A helical minibinder against NrdI

How do you bind a surface where greasy side chains sit right beside charged ones? The site we are looking at, on the protein NrdI from Wigglesworthia glossinidia brevipalpis, mixes leucine and phenylalanine, which tend to avoid water, with lysines, which are costly to pull out of it.

Here is the target: MSVLVYFSSSSENTHRFVKKLCIPAKRIPLIDKKEFQIKSPYILVIPSYNNGILDTAVPHQVTNFLNTLHNKFFLKGVIGSGNKNFGVNFCIAGNIISKKYKVPLLYKFELLGTNKDVINVKNGINKFWKKLNLEKKNQNA

And here is our starting binder, 67 residues long: SPTTEEDRKELRDFIRSNHKELLGDKGSEETLQELLSLVDKYAGLPPEEAMDKVINYMEKMIKEKLQ

Predicted structure:
Amino acid sequence: MSVLVYFSSSSENTHRFVKKLCIPAKRIPLIDKKEFQIKSPYILVIPSYNNGILDTAVPHQVTNFLNTLHNKFFLKGVIGSGNKNFGVNFCIAGNIISKKYKVPLLYKFELLGTNKDVINVKNGINKFWKKLNLEKKNQNA
Amino acid sequence: SPTTEEDRKELRDFIRSNHKELLGDKGSEETLQELLSLVDKYAGLPPEEAMDKVINYMEKMIKEKLQ
Repeated sequence: MSVLVYFSSSSENTHRFVKKLCIPAKRIPLIDKKEFQIKSPYILVIPSYNNGILDTAVPHQVTNFLNTLHNKFFLKGVIGSGNKNFGVNFCIAGNIISKKYKVPLLYKFELLGTNKDVINVKNGINKFWKKLNLEKKNQNA
Repeated sequence: SPTTEEDRKELRDFIRSNHKELLGDKGSEETLQELLSLVDKYAGLPPEEAMDKVINYMEKMIKEKLQ
């Protein structure tokens, strides 16, 4: 069973998208809580904000969350949201996480996402977990 | 069921990748081998439990070495 972890600002846009997926999900708190740890493989869903400036593109709460070794170890992929009006900065937070933690960026969607985005993300998550399990079997070394 | 070889490889890769970053100059071949030995020690456990024990040990070692 796939687990989602997500960050959503007080605007709730990402939260609303994640709720539409109907997949077990845990929300990164807006206010730091000690010991928010994920102990099973997960996919991260995060927004990108319109500034796109590298120093602020990733929400601080996400950076702090990923500083914990459990959360770092169990991160297997990232899904980003953004605003296409920002061109090269579209979903930049997702790209930053993908590069830094060496996990695939699985999907990008705009703002609240469409119903097609929901369908695509649900299907993509299922395919991703199937692929990862097959690669573990096939990489017997 | 116990860890597979793929599970143990993932743990060893994680240990090697994070050992230098987290311990810096306080890391040594001895600390690296200590962490790697845990993968074999816990090989008989279910993968999630083995991973949890290894990572908890890493966190403890980091606190002790960097305090």

None of these binders has been made or tested; structures and outcomes alike are computed.

The binder faces the target with its first and third helices. We compare each mutant with the current lead, the best design so far, beginning with this starting sequence.

We begin in helix 1, with asparagine 18 to alanine. With this replacement present, the binder's hold is predicted to loosen greatly. Asn18 hydrogen bonds to the target's Lys72, which a methyl group cannot do, and the mutant has no reliable placement on the target. That suggests the polar contact matters, and we keep the asparagine.

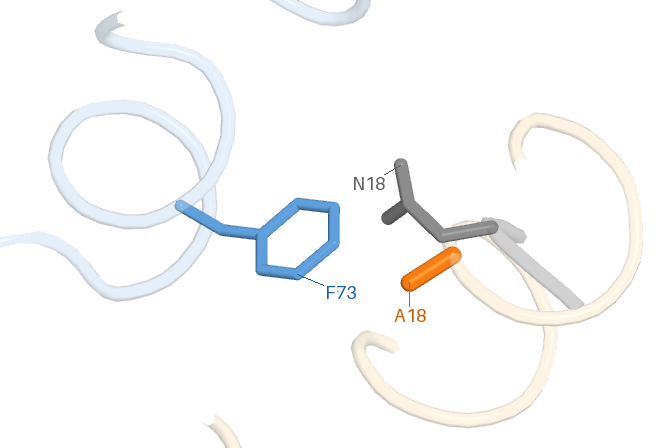
Asparagine 18 to alanine, overlaid, with target Phe73; old side chains are gray, new ones orange and target residues blue. Dashes in these pictures mark polar contacts in a single prediction; the text follows the consensus of the predictions, so the two can differ.

Now take glutamate 6 to asparagine, phenylalanine 14 to leucine, asparagine 18 to tryptophan and leucine 22 to tyrosine. This set is computed to be strongly unfavorable for binding. The original residues span the target from Leu69, Lys72 and Phe73 to Lys136, Gln139 and Asn140. No dependable complex emerges without them, and we cannot divide the blame among four replacements.

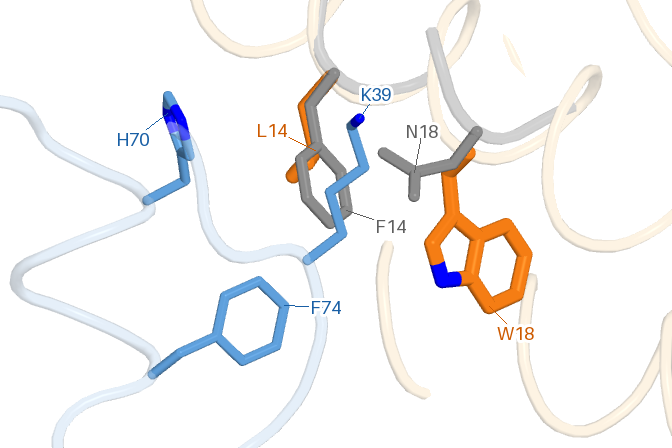
Phenylalanine 14 to leucine and asparagine 18 to tryptophan, overlaid, with target Lys39, His70 and Phe74.

Next come serine 1 to proline and aspartate 7 to glutamate. Computationally, this mutant probably binds less well than the current lead. Position 1, in a loop, makes no lasting contact either way. Asp7 forms a salt bridge with the target's Lys136, which the longer glutamate fails to keep despite its identical charge. Among other shifts, the bridge from binder Glu10 to target Lys76 also goes. We keep neither replacement.

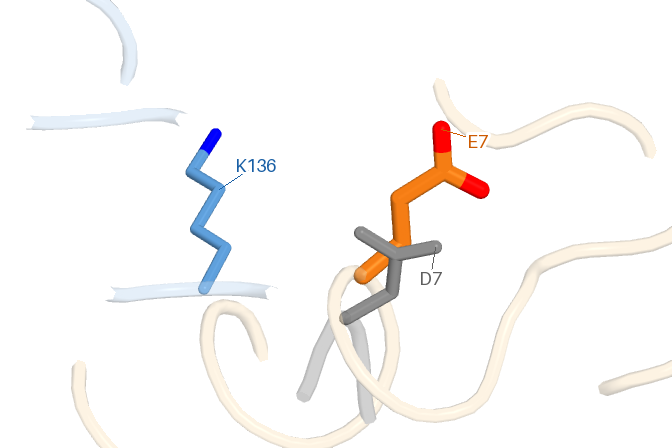
Aspartate 7 to glutamate, with target Lys136.

Consider glutamate 6 to alanine, aspartate 7 to glutamate, leucine 11 to glutamine and isoleucine 62 to phenylalanine. Provided all four are present, the hold is predicted to tighten greatly. The local contacts hardly explain it. Ala6 retains only the target's Gln139, Glu7 lies against target Lys136 without a salt bridge, Gln11 merely grazes target Phe73, and Phe62 has no steady partner in this model.

Elsewhere, binder Asn18 gains contact with target Leu69, and binder Glu48 takes over from Met51 against target Phe74, so perhaps the interface settles differently. No single replacement earns the credit, and all four enter the current lead.

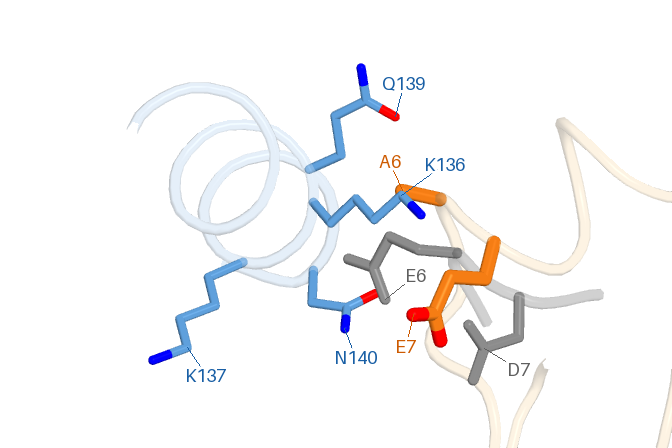
Glutamate 6 to alanine and aspartate 7 to glutamate, with target Lys136, Lys137, Gln139 and Asn140.

What about glutamate 21 to tyrosine, in helix 1? It is predicted to be roughly neutral for binding. A salt bridge to the target's Lys72 gives way to a glancing touch on its Asn67, while binder Thr4 picks up target Lys136. The bridge may be dispensable, or its loss offset. The current lead stands.

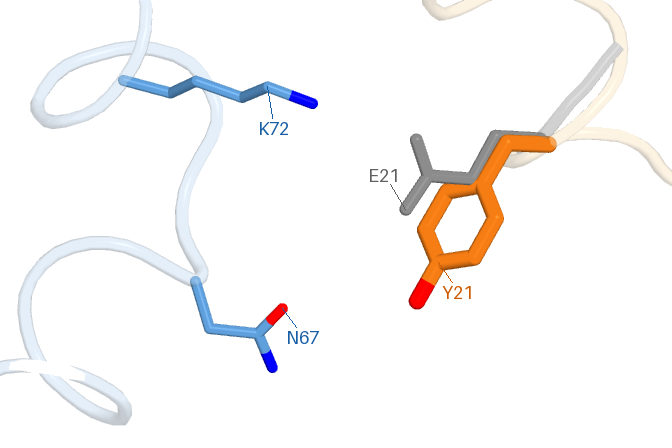
Glutamate 21 to tyrosine, with target Asn67 and Lys72.

We turn to serine 28 to threonine, in a loop, and threonine 31 to aspartate, in helix 2. Computationally, this mutant binds better than the current lead, and so replaces it. Neither position steadily touches the target before or after, so the contacts offer no explanation. An effect on the binder's own fold is possible.

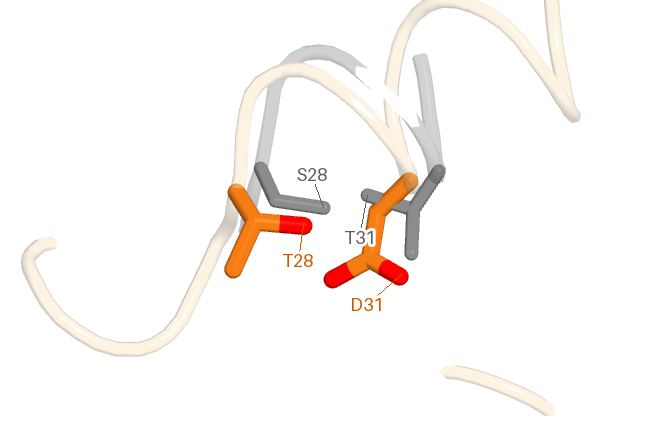
Serine 28 to threonine and threonine 31 to aspartate, with no target residue near enough to draw.

Back in helix 1, we have glutamate 5 to asparagine, alanine 6 to glutamine, glutamate 7 to glutamine and phenylalanine 14 to tyrosine. With these in place, the hold is expected to loosen sharply. Tyr14 keeps the phenylalanine's partners and even adds a hydrogen bond to the backbone of target Leu69. But Gln7 scarcely reaches target Lys136, and binder Gln11 leaves target Phe73. Removing two negative charges near a lysine-rich stretch may contribute; an extra hydrogen bond is no guarantee of improvement.

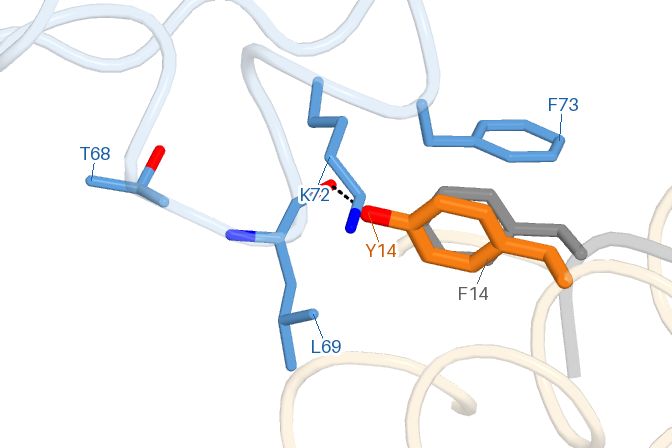
Phenylalanine 14 to tyrosine, with target Thr68, Leu69, Lys72 and Phe73.

Another mutant combines glutamate 7 to aspartate with three replacements in helix 3: glutamate 48 to leucine, methionine 58 to serine and glutamate 59 to isoleucine. The combination is predicted to be very unfavorable for binding. In the current lead, Glu48 rests against the target's Ser40, Pro41 and Phe74, and Met58 covers its Leu69. Disturbing those contacts is a plausible cause, but the mutant's position is too uncertain to inspect.

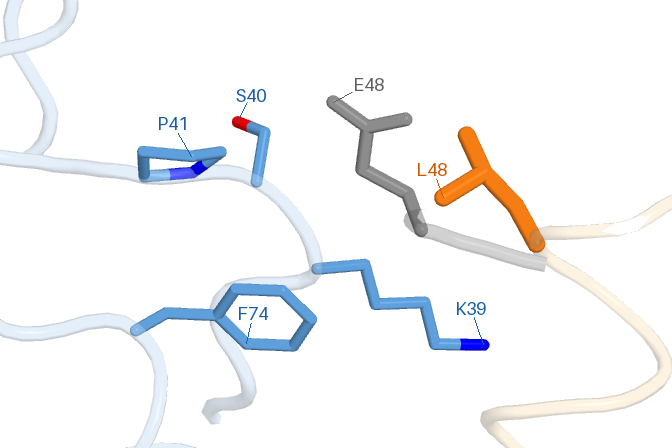
Glutamate 48 to leucine, with target Lys39, Ser40, Pro41 and Phe74.

Now pair glutamate 5 to asparagine with aspartate 52 to leucine. In the calculation, this mutant binds comparably to the current lead. Asp52, in helix 3, makes a salt bridge to the target's Lys39 and a hydrogen bond to its His70. Leucine instead leans on both and on target Phe74, while binder Asn56 and Glu59 take up hydrogen bonding to His70, and Asn5 bonds to target Gln139. Gains and losses seem to balance, and we carry neither forward.

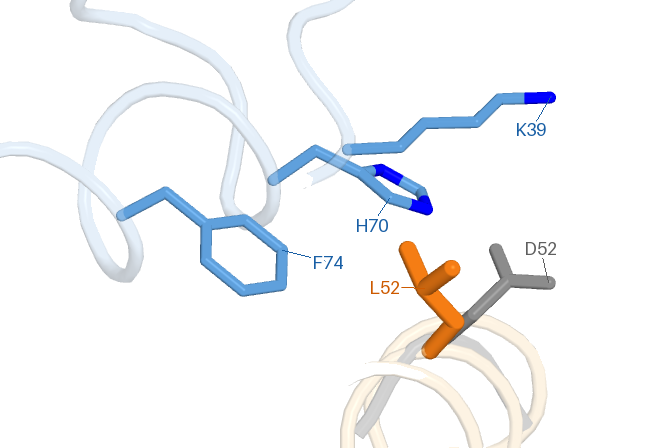
Aspartate 52 to leucine, with target Lys39, His70 and Phe74.

Take phenylalanine 14 to valine, alone. Provided valine is there, the predicted hold loosens drastically. The ring lies across the target's Leu69, Lys72 and Phe73, and without it the binder finds no convincing placement. Valine is probably too short to span that surface, and it is also less suited to a helix.

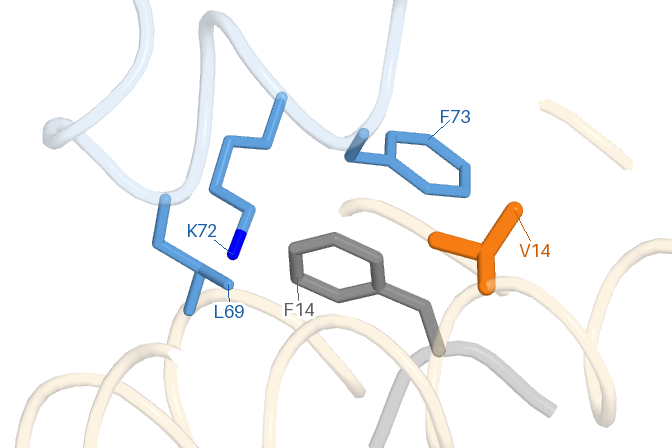
Phenylalanine 14 to valine, with target Leu69, Lys72 and Phe73.

In helix 3, methionine 51 to phenylalanine is modelled as highly unfavorable for binding. The ring keeps methionine's contact with target Phe73 and adds target His70. Yet binder Glu7, Asn18 and Glu48 lose their packing against target Lys136, Leu69 and Pro41, respectively. A rigid ring may nudge the binder out of position where a flexible chain adapts.

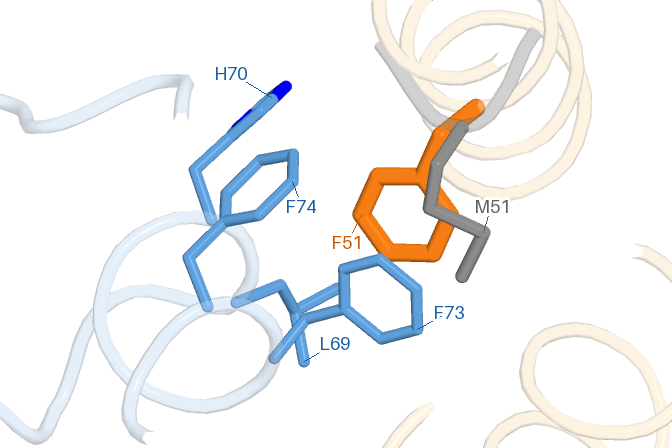
Methionine 51 to phenylalanine, with target Leu69, His70, Phe73 and Phe74.

One turn along is isoleucine 55 to histidine. Computationally, this mutant binds far worse than the current lead. Ile55 nestles against the target's Leu69 and His70, whereas the histidine mutant yields no trustworthy complex. A flat, polar ring presumably fits poorly in a space that suits a branched hydrocarbon.

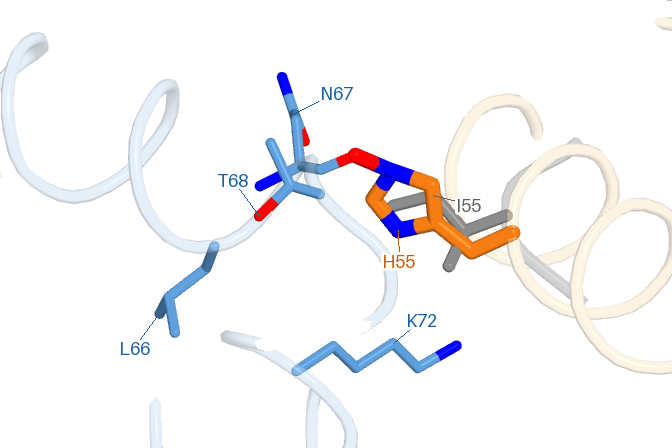
Isoleucine 55 to histidine, overlaid, with target Leu66, Asn67, Thr68 and Lys72.

What about phenylalanine 14 to tryptophan? With tryptophan present, the hold is expected to loosen. The larger ring meets the same three target residues, but binder Gln11 and Asn18 lose their packing against target Phe73 and Leu69, respectively. The extra bulk may hold its neighbours away, and we keep Phe14.

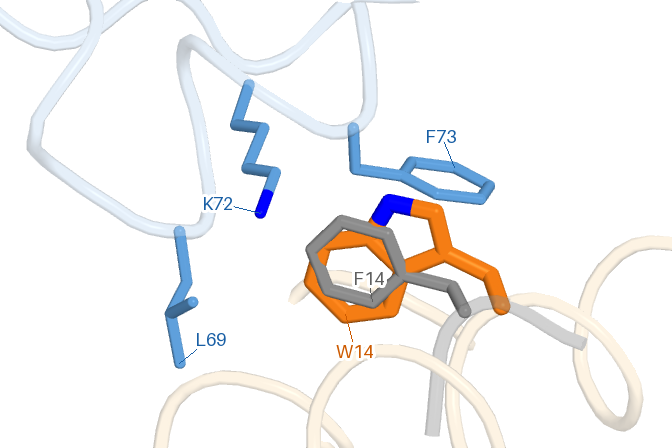
Phenylalanine 14 to tryptophan, with target Leu69, Lys72 and Phe73.

Further along helix 1 is leucine 22 to asparagine. This replacement is predicted to be favorable for binding, and joins the current lead. Leucine sits against the target's Leu69, which asparagine only brushes, so the contacts do not account for the gain. Perhaps a polar residue better suits this edge of the interface.

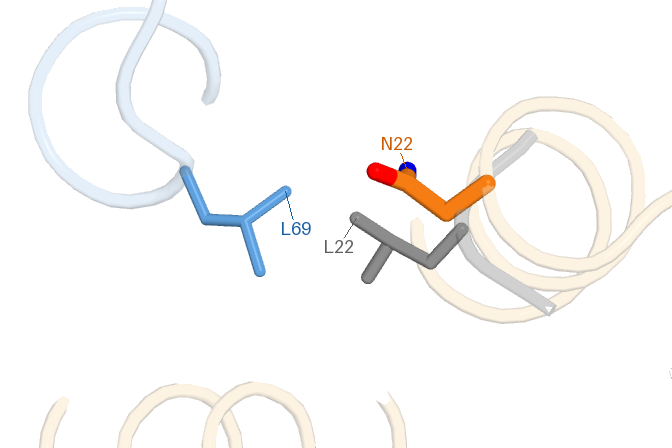
Leucine 22 to asparagine, with target Leu69.

That mutant is our best overall, predicted to bind far better than the start. It carries Ala6, Glu7, Gln11, Asn22, Thr28, Asp31 and Phe62.

Here is its sequence: SPTTEAERKEQRDFIRSNHKENLGDKGTEEDLQELLSLVDKYAGLPPEEAMDKVINYMEKMFKEKLQ

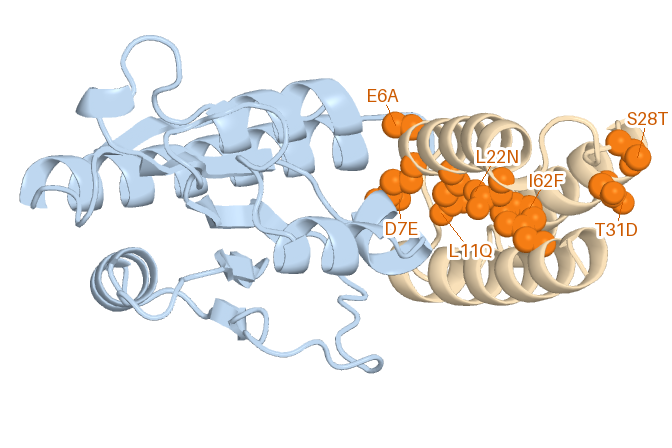
The whole final complex, with the target pale blue, the binder pale orange and side chains that differ from the start as orange spheres.

So what does this target want? The predictions favor closely fitted nonpolar cover for its Leu69, His70 and Phe73. On the binder, that means phenylalanine at 14, flexible methionine at 51 and branched isoleucine at 55, with Met58 and Phe62 also meeting target Leu69 in the confidently modelled final complex.

Around that core, they favor polar partners, most clearly binder Asn18 for target Lys72. Binder Glu10, Glu21 and Asp52 bridge to target Lys76, Lys72 and Lys39, although the latter two bridges appear replaceable. Binder Glu7 and Glu48 extend the interface to target Lys136 and Phe74, and asparagine is preferred to leucine at 22.

The predictions argue against shrinking or enlarging the binder's Phe14, trimming Asn18 to alanine, or placing phenylalanine at 51 or histidine at 55. They also favor judging each replacement across the whole interface, because a contact gained in one place can come with losses in others.